Side-chain replacements in a minibinder against a YdhG-like protein

The target is a YdhG-like domain-containing protein from Chloroflexota.

Target sequence: MTTPHQEFLSEFADDRKPLVEAVLYAVIEECPDLTETIKWNAPTFCDNSKDRMTIMLHKQDRVGLILHTGARPKEDKKAPPLYQDDTGLLEWNSNIRATLTFRDLTDFSSKRNLFKMAVKRWVEATKSL

Starting minibinder sequence: SDLSPEARRALREAVRELGPARATQNAVHLYLLRMLKRGEISEDTYIETLIFIGDEEELAEFA

This is the structural model for those sequences.
Amino acid sequence: MTTPHQEFLSEFADDRKPLVEAVLYAVIEECPDLTETIKWNAPTFCDNSKDRMTIMLHKQDRVGLILHTGARPKEDKKAPPLYQDDTGLLEWNSNIRATLTFRDLTDFSSKRNLFKMAVKRWVEATKSL
Amino acid sequence: SDLSPEARRALREAVRELGPARATQNAVHLYLLRMLKRGEISEDTYIETLIFIGDEEELAEFA
Repeated sequence: MTTPHQEFLSEFADDRKPLVEAVLYAVIEECPDLTETIKWNAPTFCDNSKDRMTIMLHKQDRVGLILHTGARPKEDKKAPPLYQDDTGLLEWNSNIRATLTFRDLTDFSSKRNLFKMAVKRWVEATKSL
Repeated sequence: SDLSPEARRALREAVRELGPARATQNAVHLYLLRMLKRGEISEDTYIETLIFIGDEEELAEFA
């Protein structure tokens, strides 16, 4: 059975494919209860049918993963970020959105353990949303 | 919605140019990506708008 991400990868003609694979596989390895979908033609992970993480490919020299809460609930700009990042990998886009970026497989390998911690914490922090 | 003024303007432009019937998630995404590459919107605005359009009901109500 081919998953939405496997189907995406089978058609993904981009030199960054091994890096995208490494990121996707690490997410599901650490967070196996997430499900797969595609949003704006990019691999997306869902928790209880709510979008939480999406691959970002708009910068050609890297692969990004945006940690987010979907379109709902709406951001409270007066609230603090969802949690304090102890990995150092998150670049916050707002109080409810943060980006992790990787230049290549070497860069991802060096960050892999912290990356798994960050995505696990994101799932935990957004569980009740 | 809680869209920033820049994000709201960008989405209105995309929907207007495509036409509401053709303003699908993927078509709007491609329009927003072109705006980003031309320097017409910031990266933060691009991310904000993409997350918004990922919810098809929100996009349909906006369009």

All structures and outcomes described here are computed predictions rather than experimental measurements.

The first mutant changes binder leucine 36 to alanine and isoleucine 51 to valine. Leu36 rests against target His58, and Ile51 against target His68, Gly70 and Arg97. Predicted engagement with the target fades, so the starting design remains the parent. Both shorter side chains only graze the target, and binder Glu43 loses its hydrogen bond to target His58. Looser packing at either site could be responsible.

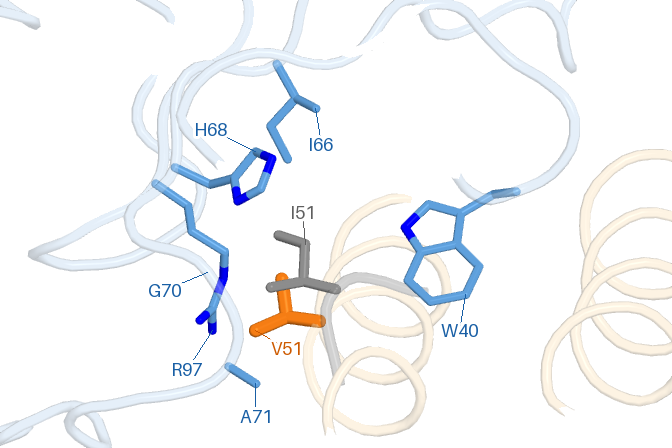
Isoleucine 51 to valine near target His68, Gly70 and Arg97, with the old side chain gray, the new one orange and target residues blue. In every panel, a dashed line is a polar contact in that particular model; only those that persist from model to model count as bonds in the text.

The next mutant combines glycine 54 to alanine with glutamate 58 to arginine. In helix 3, Gly54 hydrogen-bonds through its backbone to target Lys39, while Glu58 of helix 4 forms a salt bridge with target Arg72. Applied to the parent, the pair strongly disfavors predicted binding. Ala54 contacts target Lys39 and Trp40 without the hydrogen bond, and Arg58 brings positive charge close to target Arg72. Crowding and repulsion may both contribute.

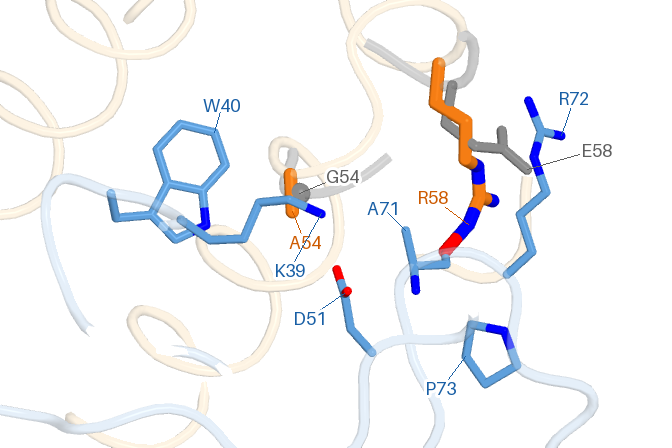
Glycine 54 to alanine and glutamate 58 to arginine, with target Lys39, Trp40, Ala71 and Arg72.

Changing lysine 37 to arginine alters a helix 2 residue with no stable target contact. Predicted affinity improves, and this mutant becomes the parent. Arg37 brushes target His58 and Gln60. Its longer reach may help, although such faint contacts offer only a partial explanation.

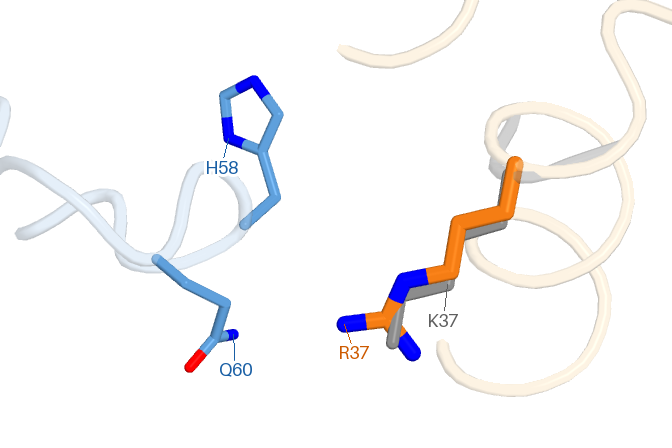
Lysine 37 to arginine, with target His58 and Gln60.

Aspartate 2 to glutamine is paired with glutamine 25 to arginine. Binder Asp2 touches target Lys74, and Gln25 lies against target Lys39 and Trp40, hydrogen-bonding to the latter's backbone. Modelled engagement fades sharply. Gln2 keeps its contact, but Arg25 gives up the glutamine's interactions and sits near the like charge of target Lys39. Binder His29 and Gly54 also lose hydrogen bonds, which suggests disruption spreading from position 25, though that replacement is not tested alone.

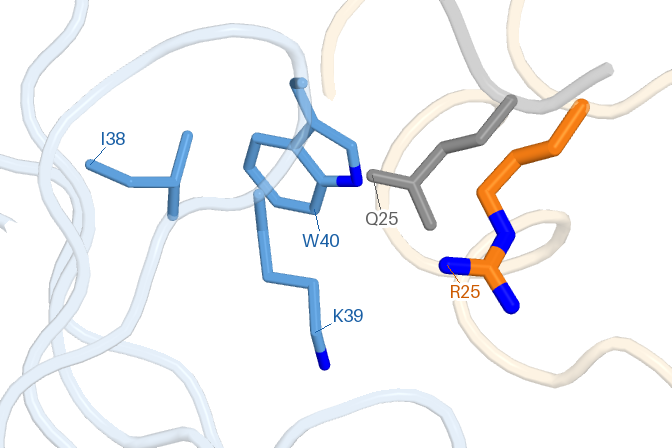
Glutamine 25 to arginine, with target Ile38, Lys39 and Trp40.

Glycine 54 to tryptophan puts a large ring at the position whose backbone bonds to target Lys39. The replacement heavily disfavors binding in the model. Trp54 lies against target Lys39 and Trp40, but its own backbone bond disappears, as do those from binder Gln25 and His29 to the Trp40 backbone. Added bulk probably prevents the close approach these bonds require.

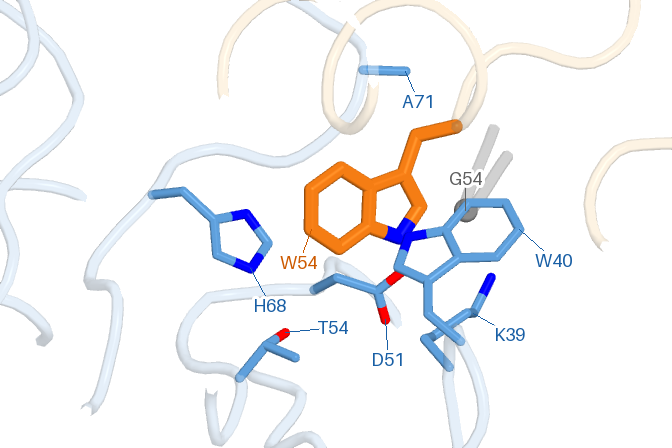
Glycine 54 to tryptophan, with target Lys39, Trp40 and Asp51.

Another mutant changes tyrosine 46 to glutamine and glutamate 58 to proline. Binder Tyr46 covers target Met56 and His58, and binder Glu58 pairs with target Arg72. Predicted affinity is severely compromised. The binder cannot be placed reliably on the target, so new contacts cannot be assigned. Losing the aromatic surface, losing the salt bridge and distorting helix 4 with proline are all plausible causes.

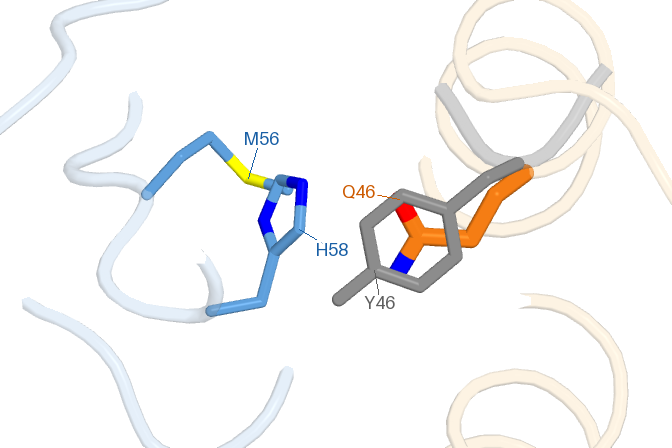
Tyrosine 46 to glutamine, with target Met56 and His58.

Isoleucine 47 to valine shortens a helix 3 side chain that rests on Ile66, in a target strand. Engagement is predicted to weaken. Val47 still reaches target Ile66, so the contacts do not explain the decline, but one carbon fewer may fill this hydrophobic site less well.

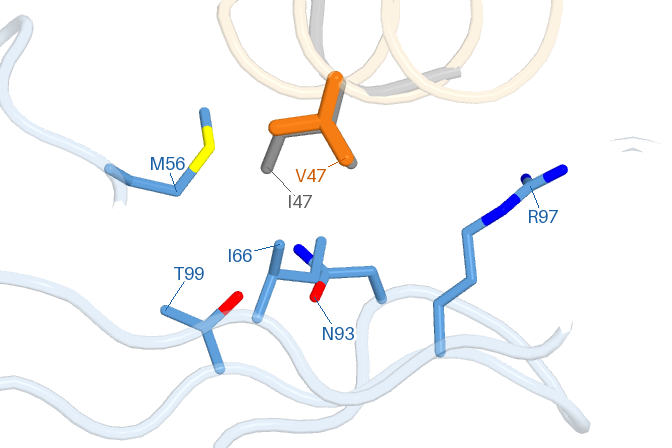
Isoleucine 47 to valine, with target Met56, Ile66 and Asn93.

Leucine 50 to threonine affects a helix 3 residue that both leans on target Trp40 and bonds to it through the backbone. Applied to the parent, it greatly disfavors computed binding. Thr50 retains both interactions, yet binder Gln25 loses its hold on target Lys39 and Trp40. A small, polar, β-branched side chain may support the arrangement around the tryptophan less well than leucine.

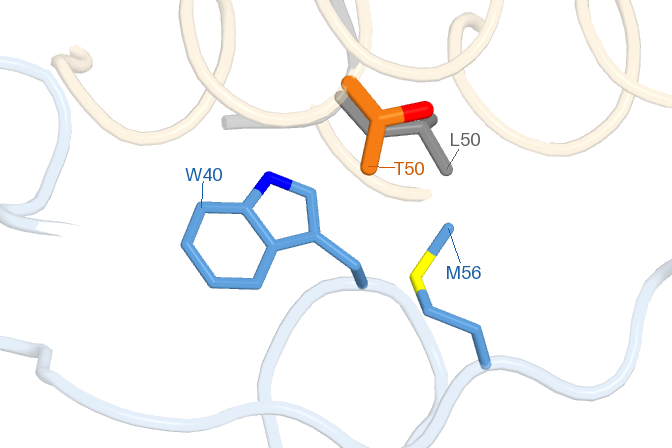
Leucine 50 to threonine, with target Trp40 and Met56.

Leucine 50 to phenylalanine is then combined with glycine 54 to lysine, altering the binder's contacts with target Trp40 and Lys39, respectively. Expected affinity falls steeply. Phe50 spreads across target Trp40, Ala42, Thr54 and Met56, while Lys54 touches target Ala71. Neither keeps its backbone hydrogen bond, and binder Gln25 loses its bond too. The wider contact apparently comes at the expense of a close fit.

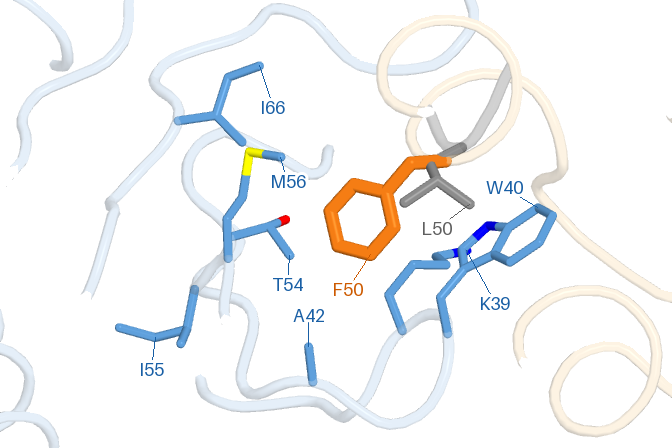
Leucine 50 to phenylalanine, with target Trp40, Ala42, Thr54 and Met56.

Histidine 29 to aspartate accompanies a reversion of arginine 37 to lysine. In helix 2, His29 lies on target Trp40 and bonds to its backbone, while Arg37 skims target His58 and Gln60. Predicted engagement fades markedly. Asp29 scarcely reaches the tryptophan, Lys37 has no lasting contact, and binder Gln25 detaches. The reversion presumably surrenders the earlier gain, and a short carboxylate is probably a poor partner for the indole ring.

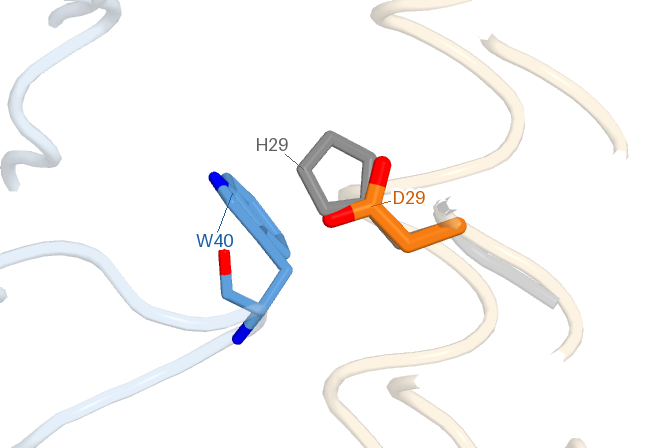
Histidine 29 to aspartate, with target Trp40.

Glutamate 57 to tyrosine replaces a helix 4 residue that forms a salt bridge with target Arg72 in the parent. The model finds binding strongly disfavored. Tyr57 makes no persistent contact, neighboring binder Glu58 loses its own bridge to Arg72, and binder Asp55 comes near the like charge of target Asp51. The adjacent glutamates may therefore hold the arginine together.

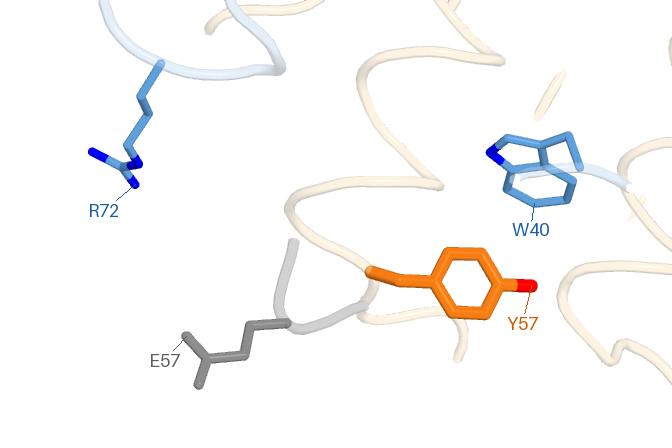
Glutamate 57 to tyrosine, with target Trp40 and Arg72.

Leucine 30 to glutamate and glutamate 61 to glutamine change binder positions in helices 2 and 4 that have no regular contact with the target. Computed affinity improves, and both replacements pass into the new parent. Neither new residue engages the target, so contacts do not account for the gain. An effect on the binder's fold or charge distribution is possible.

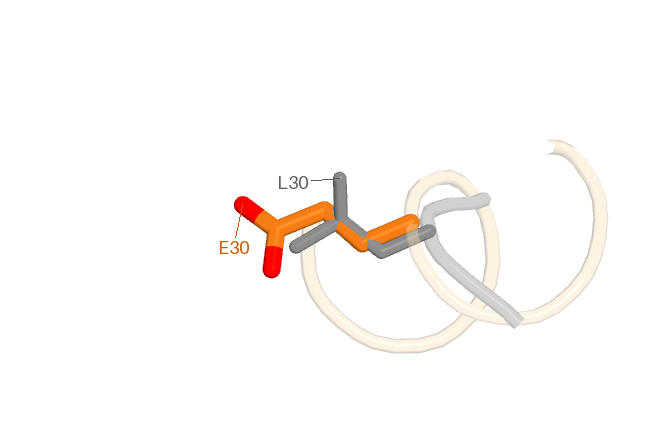
Leucine 30 to glutamate, with no target residue close enough to be drawn.

The following mutant changes leucine 50 to lysine and isoleucine 51 to phenylalanine. Leu50 sits on target Trp40, and Ile51 on target His68, Gly70 and Arg97. Engagement likely fades. Lys50 contacts target Trp40 and Met56 and makes a backbone bond to Trp40, while Phe51 gains target Trp40 and Ile66 but leaves Gly70. Binder Gln25 and Tyr46 lose contacts, suggesting that the larger residues shift the interface. Lysine's aliphatic stem may partly stand in for leucine.

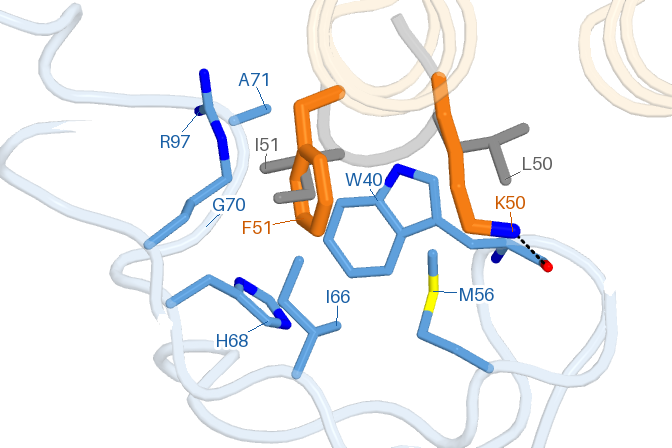
Leucine 50 to lysine and isoleucine 51 to phenylalanine, with target Trp40, Met56, Ile66 and His68.

Aspartate 44 to isoleucine is made together with glycine 54 to leucine. In the parent, Asp44 just reaches target Asn93, and Gly54 bonds to target Lys39. The combination greatly disfavors predicted binding. Ile44 remains marginal, whereas Leu54 presses on target Lys39, Trp40 and Gly70. The hydrogen bonds from binder positions 25, 29 and 54 vanish, as with tryptophan at 54, which again points to crowding, although Ile44 may share the cost.

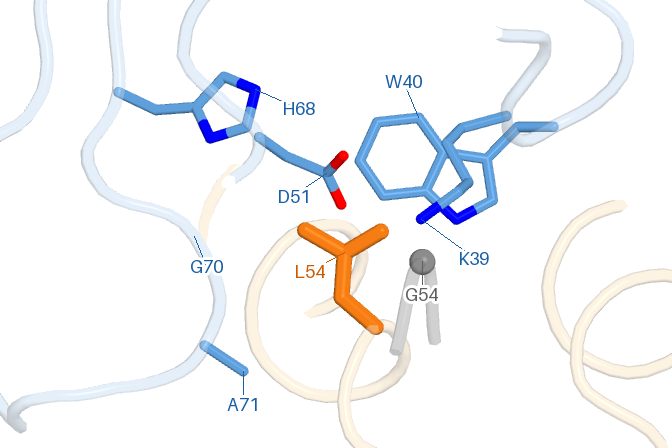
Glycine 54 to leucine, with target Lys39, Trp40 and Gly70.

Histidine 29 to glutamine exchanges the ring that contacts target Trp40 and its backbone for a neutral amide. Modelled affinity improves, making this mutant the parent. Gln29 stays against Trp40 but now hydrogen-bonds to target Asn41, and binder Asn26 gains hydrogen bonds and packing with the same asparagine. This amide network seems to outweigh the lost bond to Trp40 and the lost contact between binder Gln25 and target Lys39.

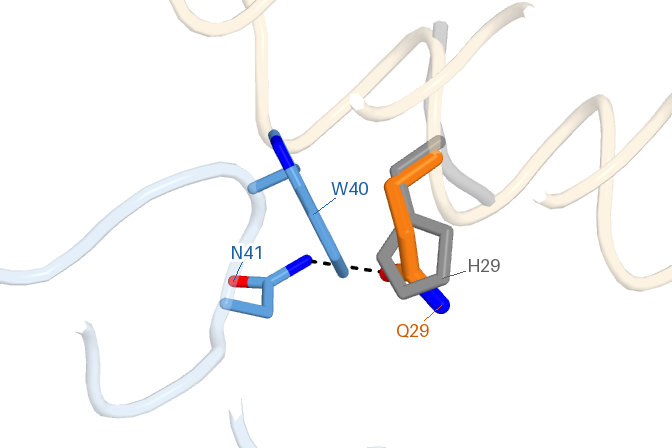
Histidine 29 to glutamine, with target Trp40 and Asn41.

Aspartate 44 to methionine lengthens the helix 3 residue lying at the fringe of target Asn93. Predicted engagement fades substantially. Met44 packs against the asparagine with no evident disruption elsewhere, leaving the size of the decline unexplained. A nonpolar side chain may simply suit this polar spot poorly.

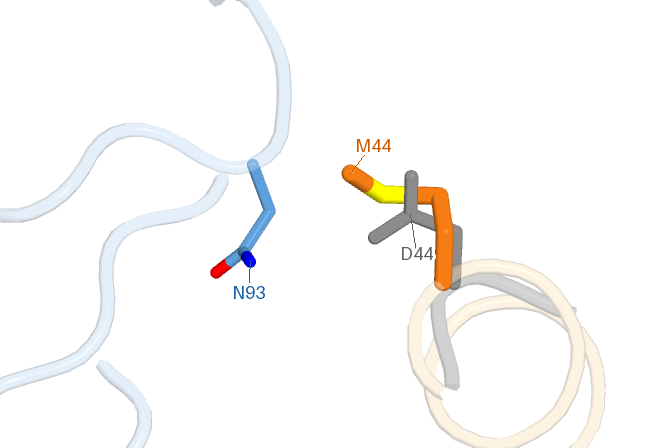
Aspartate 44 to methionine, with target Asn93.

Leucine 50 to aspartate introduces a negative charge where the parent packs against target Trp40 and makes a backbone bond to it. Applied to the parent, this strongly disfavors expected binding. Asp50 leaves the tryptophan for target Met56, and binder Gln25 and Asn26 lose hydrogen bonds to target Trp40 and Asn41. Shielding a short carboxylate from water among nonpolar residues is probably costly.

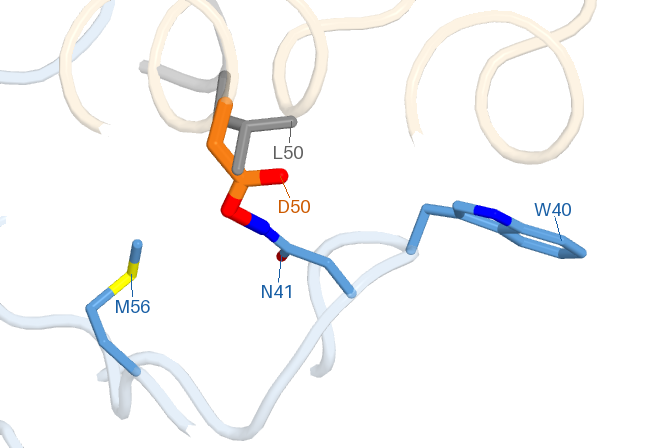
Leucine 50 to aspartate, with target Trp40, Asn41 and Met56.

Leucine 33 to tyrosine is paired with glycine 54 to threonine. Leu33 of helix 2 rests on target His58, and Gly54 bonds to target Lys39. Predicted affinity is compromised. Tyr33 keeps its contact and adds a hydrogen bond to target Gln60, while Thr54 trades the Lys39 bond for one to target Trp40 and touches target Asp51. These new bonds may explain why the decline is milder than in the other mutants lacking Gly54, although the two replacements cannot be separated.

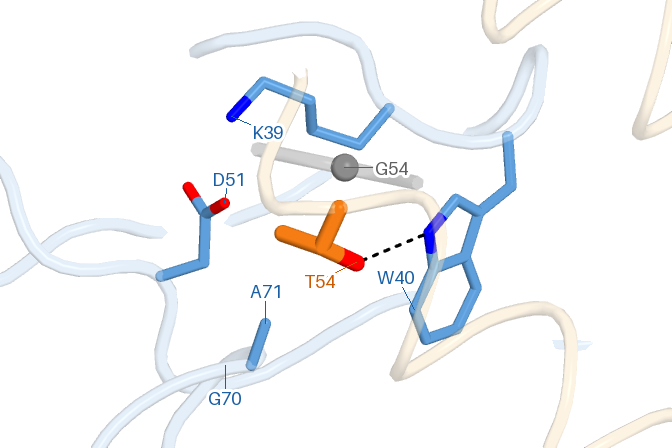
Glycine 54 to threonine, with target Lys39, Trp40 and Asp51.

The best design therefore carries histidine 29 to glutamine, leucine 30 to glutamate, lysine 37 to arginine and glutamate 61 to glutamine. It is predicted to bind far better than the starting design, and its interface is modelled with confidence.

Final minibinder sequence: SDLSPEARRALREAVRELGPARATQNAVQEYLLRMLRRGEISEDTYIETLIFIGDEEELAQFA

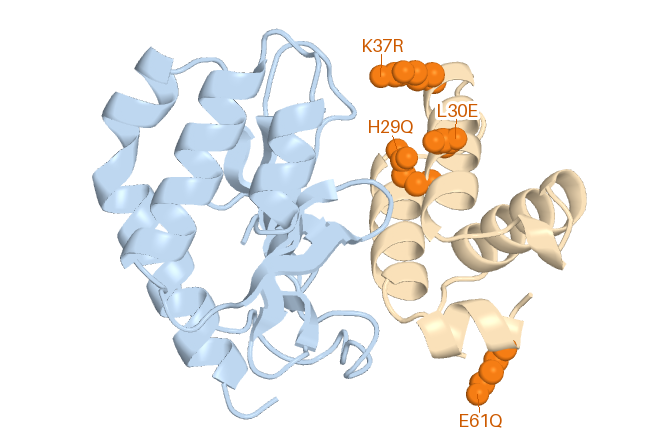
The final complex, with the target pale blue, the binder pale orange and side chains that differ from the start as orange spheres.

The predictions favor a binder fitted closely around the target's Lys39, Trp40 and Asn41. Helix 2 serves this segment with the neutral amides Gln25, Asn26 and Gln29, while helix 3 supplies Leu50 and Ile53 against the tryptophan and Gly54, whose backbone bonds to the lysine. Every mutant replacing Leu50 or Gly54 fares worse in the model, even when it adds contacts.

Elsewhere, the predictions favor keeping binder Leu36, Tyr46, Ile47 and Ile51 at full size against target Met56, His58, Ile66 and His68, though only Ile47 is tested alone. They also favor arginine over lysine at binder position 37, and acidic binder residues at 44, near target Asn93, and at 57 and 58, facing target Arg72. Binder Glu43 provides a further salt bridge to target Lys59. The changes to avoid appear to be bulk at position 54, short polar residues at 50, nonpolar residues at 44, and positive charge beside the target's Lys39 or Arg72.